# Tuning a minibinder against a zinc-hook protein

The target, a zinc-hook domain-containing protein from Candidatus Marsarchaeota group 1 (possibly one domain of it): MVAKVSSEDLKKRIIEIERNIKLLEKRKKQFEENTKKIISSAACPLCLQPLSLEYKHDYLERIARYTQEIDIQLRTLYAQLDDLKLKLHSNV

The starting minibinder, 71 residues long: NKKKKKKKKRRKREKLFLSLLIELYEKLIEELERAAASGSSGISPEEIRTMITSSRARIFENKERKFLIKN

Folding the sequences together gives this model.
Amino acid sequence: MVAKVSSEDLKKRIIEIERNIKLLEKRKKQFEENTKKIISSAACPLCLQPLSLEYKHDYLERIARYTQEIDIQLRTLYAQLDDLKLKLHSNV
Amino acid sequence: NKKKKKKKKRRKREKLFLSLLIELYEKLIEELERAAASGSSGISPEEIRTMITSSRARIFENKERKFLIKN
Repeated sequence: MVAKVSSEDLKKRIIEIERNIKLLEKRKKQFEENTKKIISSAACPLCLQPLSLEYKHDYLERIARYTQEIDIQLRTLYAQLDDLKLKLHSNV
Repeated sequence: NKKKKKKKKRRKREKLFLSLLIELYEKLIEELERAAASGSSGISPEEIRTMITSSRARIFENKERKFLIKN
């Protein structure tokens, strides 16, 4: 049996979802910035050794996968947020 | 309104990242083609061809995804 959720509980859930969205958006932005640095680098910043083409290729594959997973999670969270905001507005 | 404006901003960021990925794969392909032409890279021709093929597939996929995102 699904109990009706109070307005206070809806507000708490909304805040939690917004926090998670901010975290995921920040992580995605960090990946974007790091990707630019890695692919543009001729050498590793710590050891100054050249970054191999295999390393760059593997890095792009991992980042593409991770950001795609983040985008899926973000779409889900935004849908949940929209639903909760509608419930809060209608006080249902 | 704020909701419509915020959704449009998210779509714009997503399109920009897809454009970045496309650009980076294009640059990687150029480096791989130079490595294949030089023969001095230490990477087998088969591995280079595999990386070029997969990178081209990713470019195509990301261009399709970018096209499908609403303005």

The site is helical. The target's Ile39, Leu53 and Leu60 offer hydrophobic surface amid charged residues such as Glu32, Lys56 and Glu61, with Tyr78 farther along. The binder meets it with two helices and the loop between them.

All structures and binding effects here come from computation, and none is an experimental finding. Each mutant is built on the best design so far, the baseline. Residues belong to the binder unless marked as the target's.

## 1. Positions 6 and 51

What does Lys6Glu/Met51Leu do to the starting design?

Prediction: The pair is advantageous and becomes the baseline. Leu51, in the second helix, rests against target Glu54 and His57 as methionine did, while position 6 has no lasting contact before or after. Leu28 gains packing against target Leu53 and Lys56, and Ser54 against target His57. The less flexible leucine may help seat this region, but neither mutation is tested alone here.

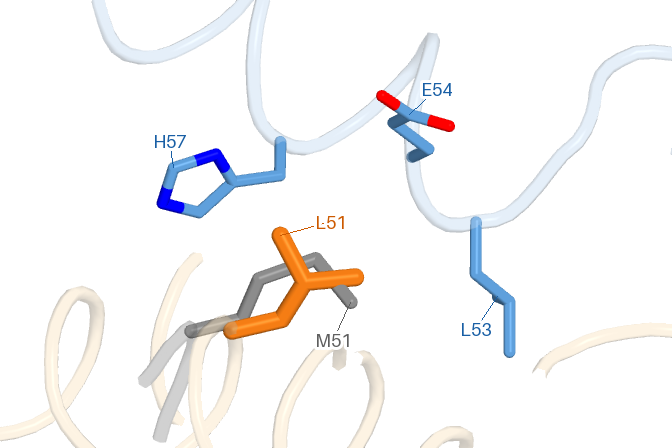
Met51Leu beside target Leu53, Glu54 and His57, with the old side chain gray, the new one orange and target residues blue. Only one of the repeated predictions is pictured each time, with dashes for its possible hydrogen bonds; the text follows the consensus of the predictions, so the two can differ.

## 2. Positions 17, 25, 65 and 67

How does Phe17Met/Tyr25Phe/Arg65Gln/Phe67Ala compare?

Prediction: It is tolerated, with no real gain, so the baseline stays. Met17 keeps the packing on target Glu32 and Thr67 and adds target Lys28. Phe25 still touches target Leu60 but lacks the hydroxyl that bonded to target Glu61, suggesting that bond is dispensable. Positions 65 and 67 hardly meet the target.

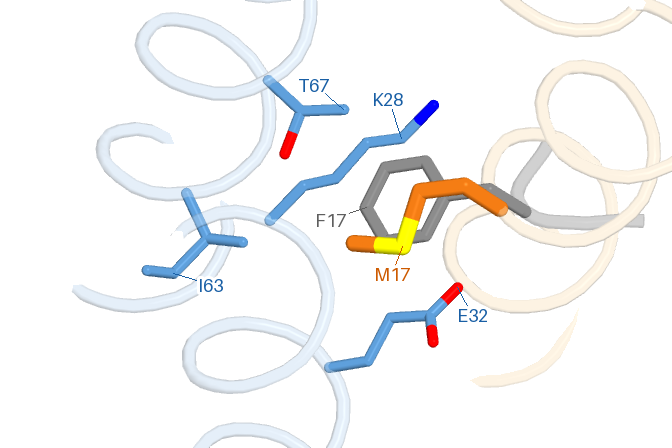
Phe17Met with target Lys28, Glu32, Ile63 and Thr67.

## 3. Positions 10, 17, 24 and 28

What follows from Arg10Leu/Phe17Leu/Leu24Phe/Leu28Gln?

Prediction: The mutant is a far poorer predicted binder, with no reliable placement on the target. In the baseline, Arg10 lies against target Tyr78, Leu24 against target Ile39 and Leu60, and Leu28 against target Leu53, Lys56 and His57. A bulky ring at 24 could crowd this patch, and a polar amide at 28 may suit it poorly.

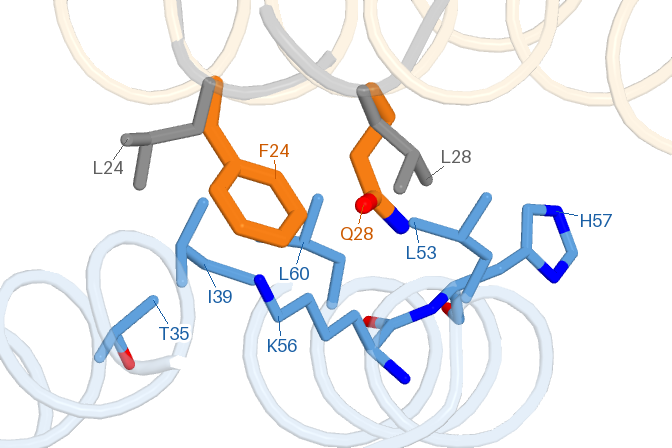
Leu24Phe/Leu28Gln laid onto the baseline pose, near target Ile39, Leu53, His57 and Leu60.

## 4. Positions 10, 14, 17 and 31

Does Arg10Glu/Glu14Gln/Phe17Met/Glu31Lys help or hurt?

Prediction: It is expected to hurt badly. Glu10 still touches target Tyr78 but brings negative charge near target Glu25 and Asp71. Gln14 loses a salt bridge to target Arg75. Lys31 bonds to the backbone of target Ile39, yet faces target Lys56 with a like charge where there was a salt bridge. Mismatched charges probably explain much of the loss.

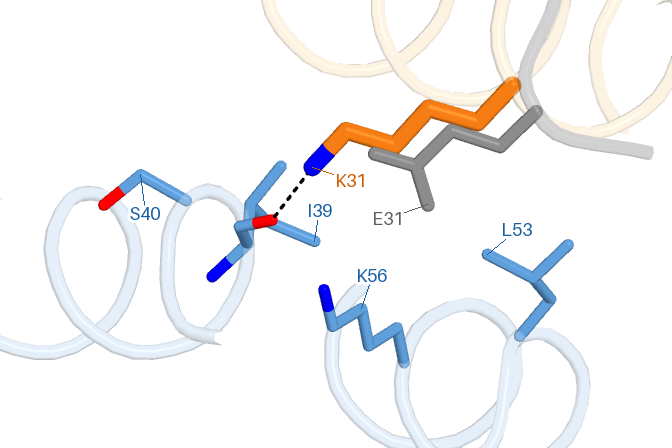
Glu31Lys with target Ile39, Ser40, Leu53 and Lys56.

## 5. Positions 11, 17, 24 and 65

How does Arg11Asn/Phe17Met/Leu24Ala/Arg65Gln fare?

Prediction: Superior by the score, it is the new baseline. Ala24 reaches target Ile39 and Leu60 despite its size, and Met17 packs on target Phe31 and Glu32. Glu23 and Lys27 now touch target Ile39, and Tyr25 bonds to the backbone of target Glu61. Positions 11 and 65 remain peripheral. Alanine may let the first helix settle closer, though its share is not isolated.

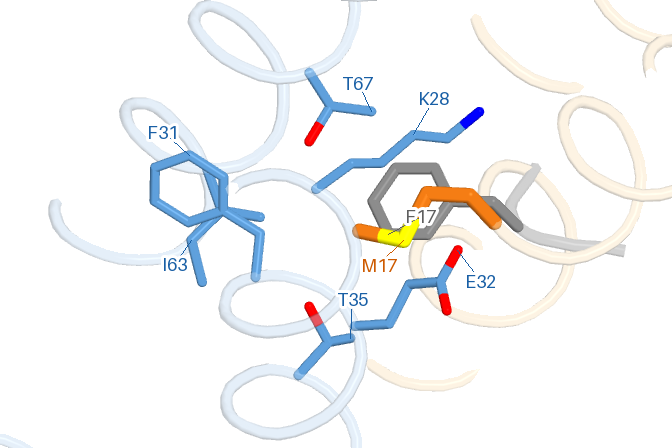
Phe17Met with target Phe31, Glu32 and Thr67.

## 6. Positions 10, 17, 32 and 55

What about Arg10Ile/Met17Thr/Leu32Asn/Ser55Gly?

Prediction: These mutations are very damaging and leave the binding pose uncertain. They replace the side chains that meet target Tyr78 (Arg10), Phe31 (Met17) and Leu53 (Leu32). Asparagine is a poor partner for leucine, and threonine and glycine tend to weaken helices, so both packing and fold may suffer.

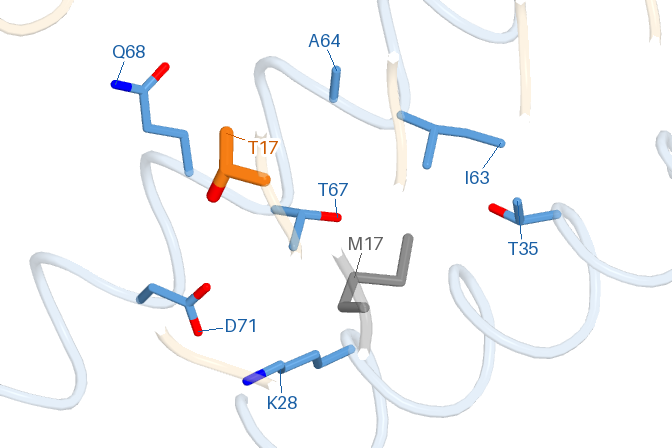
Met17Thr laid onto the baseline pose, near target Lys28, Thr35, Ile63 and Thr67.

## 7. Positions 24 and 43

What is the effect of Ala24Val/Ile43Glu?

Prediction: The mutant is predicted to bind more weakly. Val24 adds a contact with target Thr35, but Met17 loses target Phe31. In the loop, Glu43 trades hydrophobic packing on target Leu53 for a hydrogen bond to its backbone. Either the branched valine or the lost packing could be responsible.

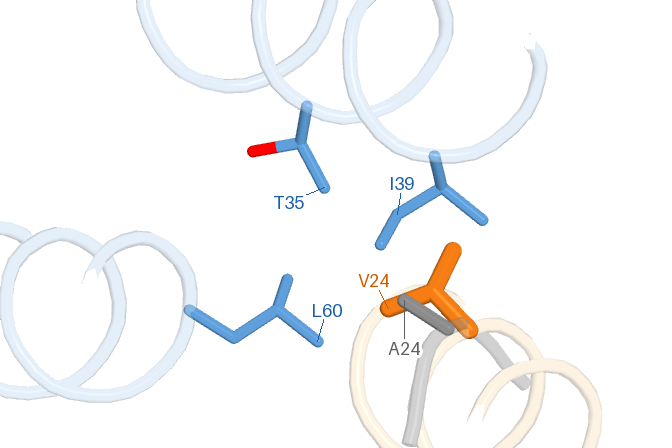
Ala24Val with target Thr35, Ile39 and Leu60.

## 8. Positions 25, 27, 31 and 32

Where does Tyr25Val/Lys27Leu/Glu31Trp/Leu32Trp land?

Prediction: It is far inferior by the score, and no dependable complex emerges. The mutations remove the ring that packs on target Leu60 and the Glu31 salt bridge to target Lys56, and alter a contact with target Ile39. Two tryptophans may also be too much bulk beside target Leu53.

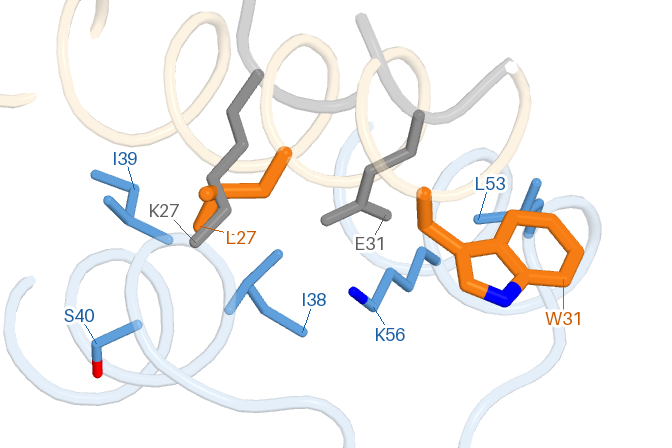
Glu31Trp/Lys27Leu laid onto the baseline pose, near target Ile39, Leu53 and Lys56.

## 9. Positions 9, 14, 17 and 25

How does the interface take Lys9Arg/Glu14Arg/Met17Phe/Tyr25Phe?

Prediction: The score is about level, and the baseline stands. Glu14 paired with target Arg75 while sitting near the like charge of target Asp71. Arg14 reverses that arrangement, so the effects may cancel. Phe17 adds target Thr67, Phe25 keeps target Leu60 without the hydrogen bonds, and Arg9 makes no persistent contact.

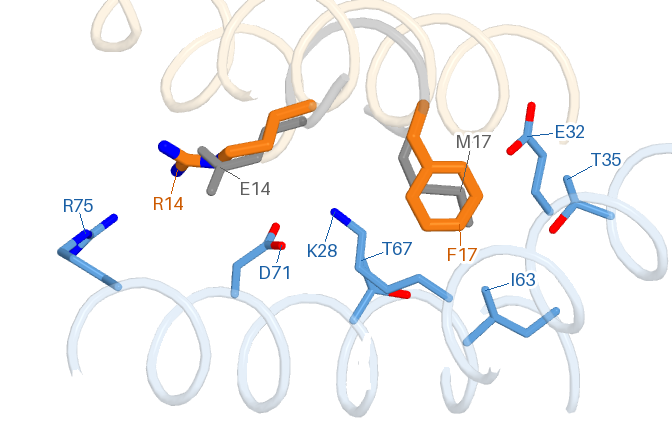
Met17Phe/Glu14Arg with target Glu32, Thr67, Asp71 and Arg75.

## 10. Positions 10, 28, 43 and 54

What comes of Arg10Val/Leu28Lys/Ile43Phe/Ser54Lys?

Prediction: Much weaker binding is expected, and the pose cannot be trusted. Lys28 would put a positive charge where leucine packed against target Leu53, Lys56 and His57. That is a plausible cause, but the residues facing target Tyr78 (Arg10), Leu53 (Ile43) and His57 (Ser54) change too.

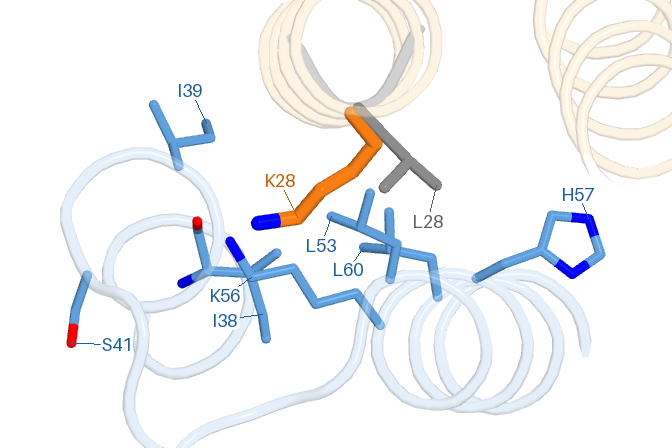
Leu28Lys laid onto the baseline pose, near target Leu53, Lys56, His57 and Leu60.

## 11. Positions 13 and 54

Does Arg13His/Ser54Lys shift the balance?

Prediction: The pair is tolerated but not kept. His13 gives up the salt bridge to target Glu25 and only grazes target Lys28. Lys54 packs on target His57 without serine's hydrogen bond. Neither polar link seems essential, and Ser54Lys looks an unlikely sole cause of the previous mutant's drop.

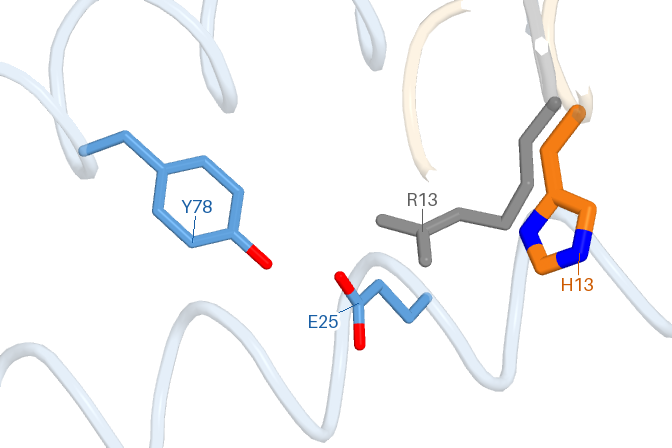
Arg13His with target Glu25 and Tyr78.

## 12. Positions 17 and 20

What happens with Met17His/Leu20Arg?

Prediction: Binding is expected to stay much the same, so the baseline holds. His17 hydrogen-bonds to target Glu32 and Thr67. Arg20 swaps packing on target Glu32 and Lys36 for a salt bridge to the former. Meanwhile Glu23 and Ala24 lose target Ile39, which may offset the new polar contacts.

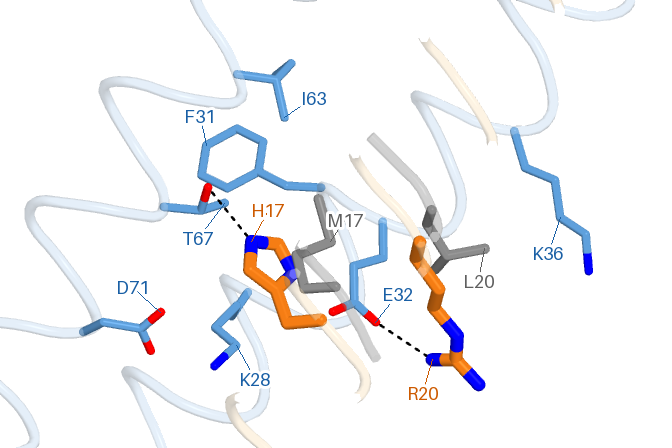
Met17His/Leu20Arg with target Glu32, Lys36 and Thr67.

## 13. Positions 13, 23, 28 and 58

How is Arg13Trp/Glu23Arg/Leu28Ile/Arg58Val judged?

Prediction: This is a poorer predicted binder. Trp13 exchanges a salt bridge for packing on target Glu25, Lys28 and Lys29 and a hydrogen bond to target Glu32, and Arg23 still meets target Ile39. However, Ile28 retains only target Lys56, and Val58 loses the salt bridge to target Glu61. Leucine's shape may matter at 28, beyond its hydrophobicity.

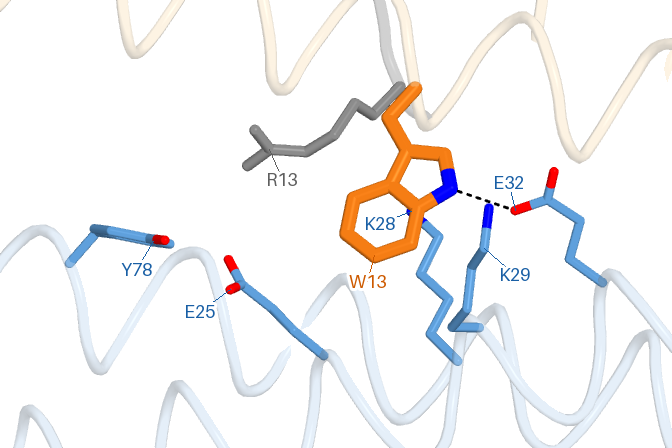
Arg13Trp with target Glu25, Lys28, Lys29 and Glu32.

## 14. Positions 20, 28, 32 and 58

What does Leu20Asp/Leu28His/Leu32Phe/Arg58Tyr bring?

Prediction: It is severely damaging, with no credible docking arrangement. Asp20 would set a negative charge beside target Glu32, and Tyr58 cannot form a salt bridge with target Glu61. Rings replace both leucines that contact target Leu53, perhaps spoiling their fit.

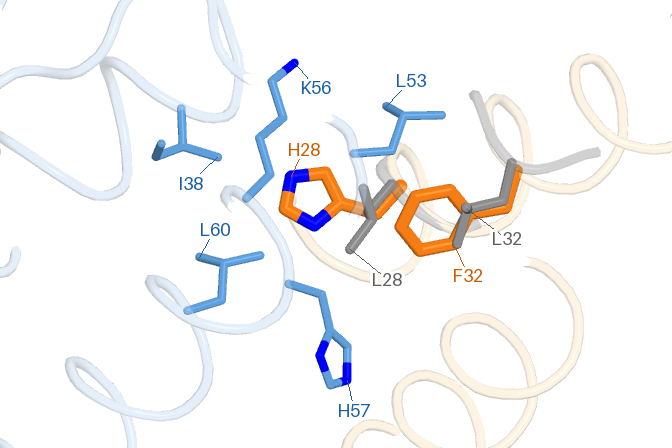
Leu28His/Leu32Phe laid onto the baseline pose, near target Leu53, Lys56, His57 and Leu60.

## 15. Positions 3, 23, 28 and 32

How does Lys3Ile/Glu23Arg/Leu28Lys/Leu32Phe measure up?

Prediction: The mutant is predicted to bind far more weakly. Ile3 adds target Leu86 and Phe32 adds target His57, but Lys28 merely brushes the residues leucine packed against, and Arg23 scarcely reaches target Ile39. Ser54 also loses its hydrogen bond to target His57. The added contacts apparently cannot make up for looser packing around position 28.

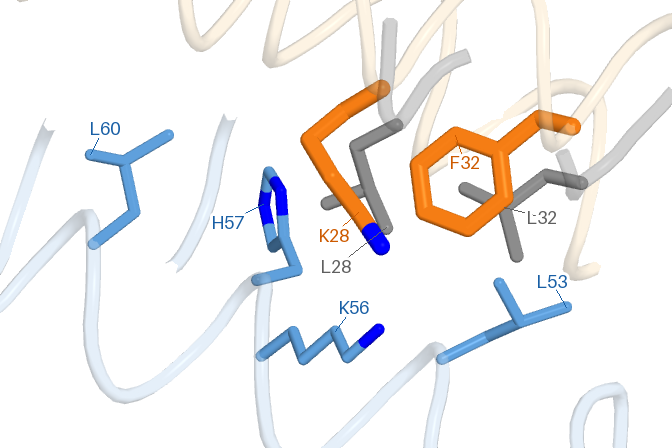
Leu28Lys/Leu32Phe with target Leu53, Lys56, His57 and Leu60.

## 16. Positions 23, 25, 27 and 61

What is the result of Glu23Leu/Tyr25Phe/Lys27Gln/Glu61Leu?

Prediction: The set is expected to help and becomes the baseline. Leu23 offers target Ile39 a hydrophobic partner in place of an acid, while Gln27 preserves lysine's packing and backbone hydrogen bond there. Phe25 keeps target Leu60 but drops the hydrogen bonds, and Arg58 shifts its packing from target Glu61 to Ala64. Leu61 has no stable contact. Less charge around target Ile39 may be the benefit, though no mutation is isolated.

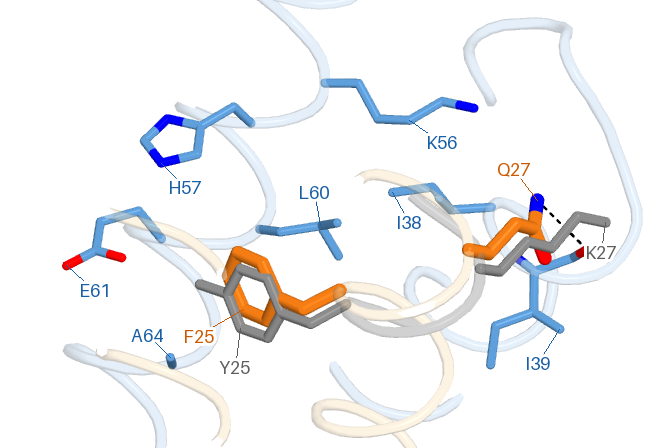
Tyr25Phe/Lys27Gln with target Ile39, Leu60 and Glu61.

## 17. Positions 13, 17, 43 and 55

Where does Arg13His/Met17Phe/Ile43Lys/Ser55Gln leave the design?

Prediction: By the score it is greatly inferior. His13 bonds to target Glu32 instead of Glu25, Phe17 packs more broadly, and Gln55 bonds to target His57. Lys43 leaves target Leu53 for a salt bridge with target Glu54, while Leu28 loses the former and Leu51 the latter. Since His13 and Phe17 appear in tolerated mutants, suspicion falls on Lys43, with Gln55 not excluded.

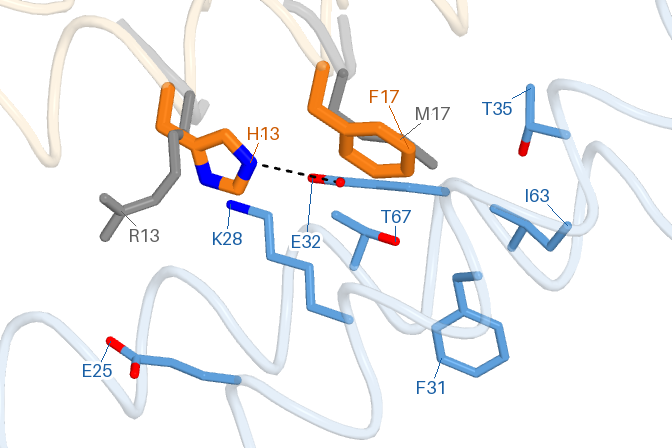
Met17Phe/Arg13His with target Lys28, Phe31, Glu32 and Thr67.

## 18. Positions 17 and 51

What changes with Met17Leu/Leu51Met?

Prediction: The pair is tolerated, leaving the baseline in place. Leu17 keeps target Phe31 and Glu32 and adds Thr67. Met51 touches target Glu54 and His57 as leucine did. Leu28 loses target Leu53, but Leu21 gains target Ile63 and Ser54 bonds to target Glu61, so gains and losses may balance.

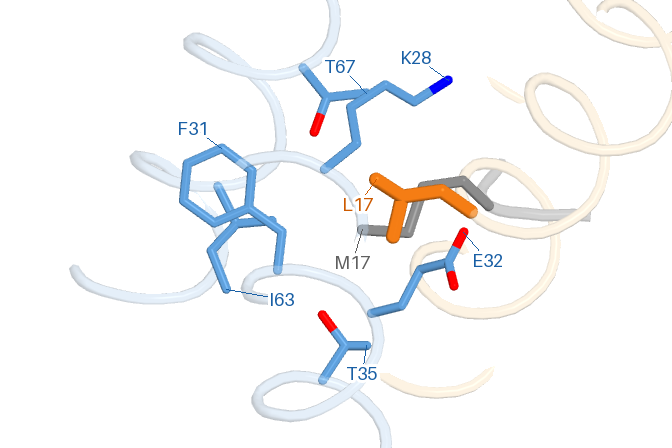
Met17Leu with target Phe31, Glu32 and Thr67.

## The resulting design

Mutant 16 is the best overall, a far better predicted binder than the start, with a confidently modelled interface. It carries Lys6Glu/Met51Leu, Arg11Asn/Phe17Met/Leu24Ala/Arg65Gln and Glu23Leu/Tyr25Phe/Lys27Gln/Glu61Leu.

Its sequence: NKKKKEKKKRNKREKLMLSLLILAFEQLIEELERAAASGSSGISPEEIRTLITSSRARIFLNKEQKFLIKN

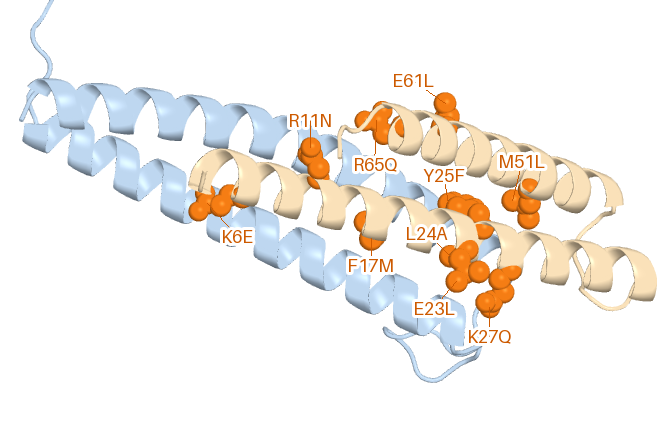
The final complex, with the target pale blue, the binder pale orange and side chains that differ from the start as orange spheres.

## What this target wants

The predictions favor hydrophobic cover for target Ile39, Leu53 and Leu60. Leu28, Leu32 and Ile43 surround target Leu53, and every mutant replacing one of them scores worse, though always alongside other mutations. Small Ala24 meets target Ile39 and Leu60, flanked by Leu23 and Gln27 on the former and an aromatic residue at 25 on the latter.

Around this core, the predictions favor Arg10 against target Tyr78, Glu31 paired with target Lys56, and Arg58 with target Glu61. There is more freedom at 17, where methionine, phenylalanine, leucine and histidine all appear in tolerated mutants, and some at 13, 14, 20, 51 and 54.

They argue against polar or charged residues at 28, 32 and 43, extra bulk at 24 and 32, and charge reversals at 10 and 31. In these models, new peripheral contacts do not repay lost packing around target Leu53.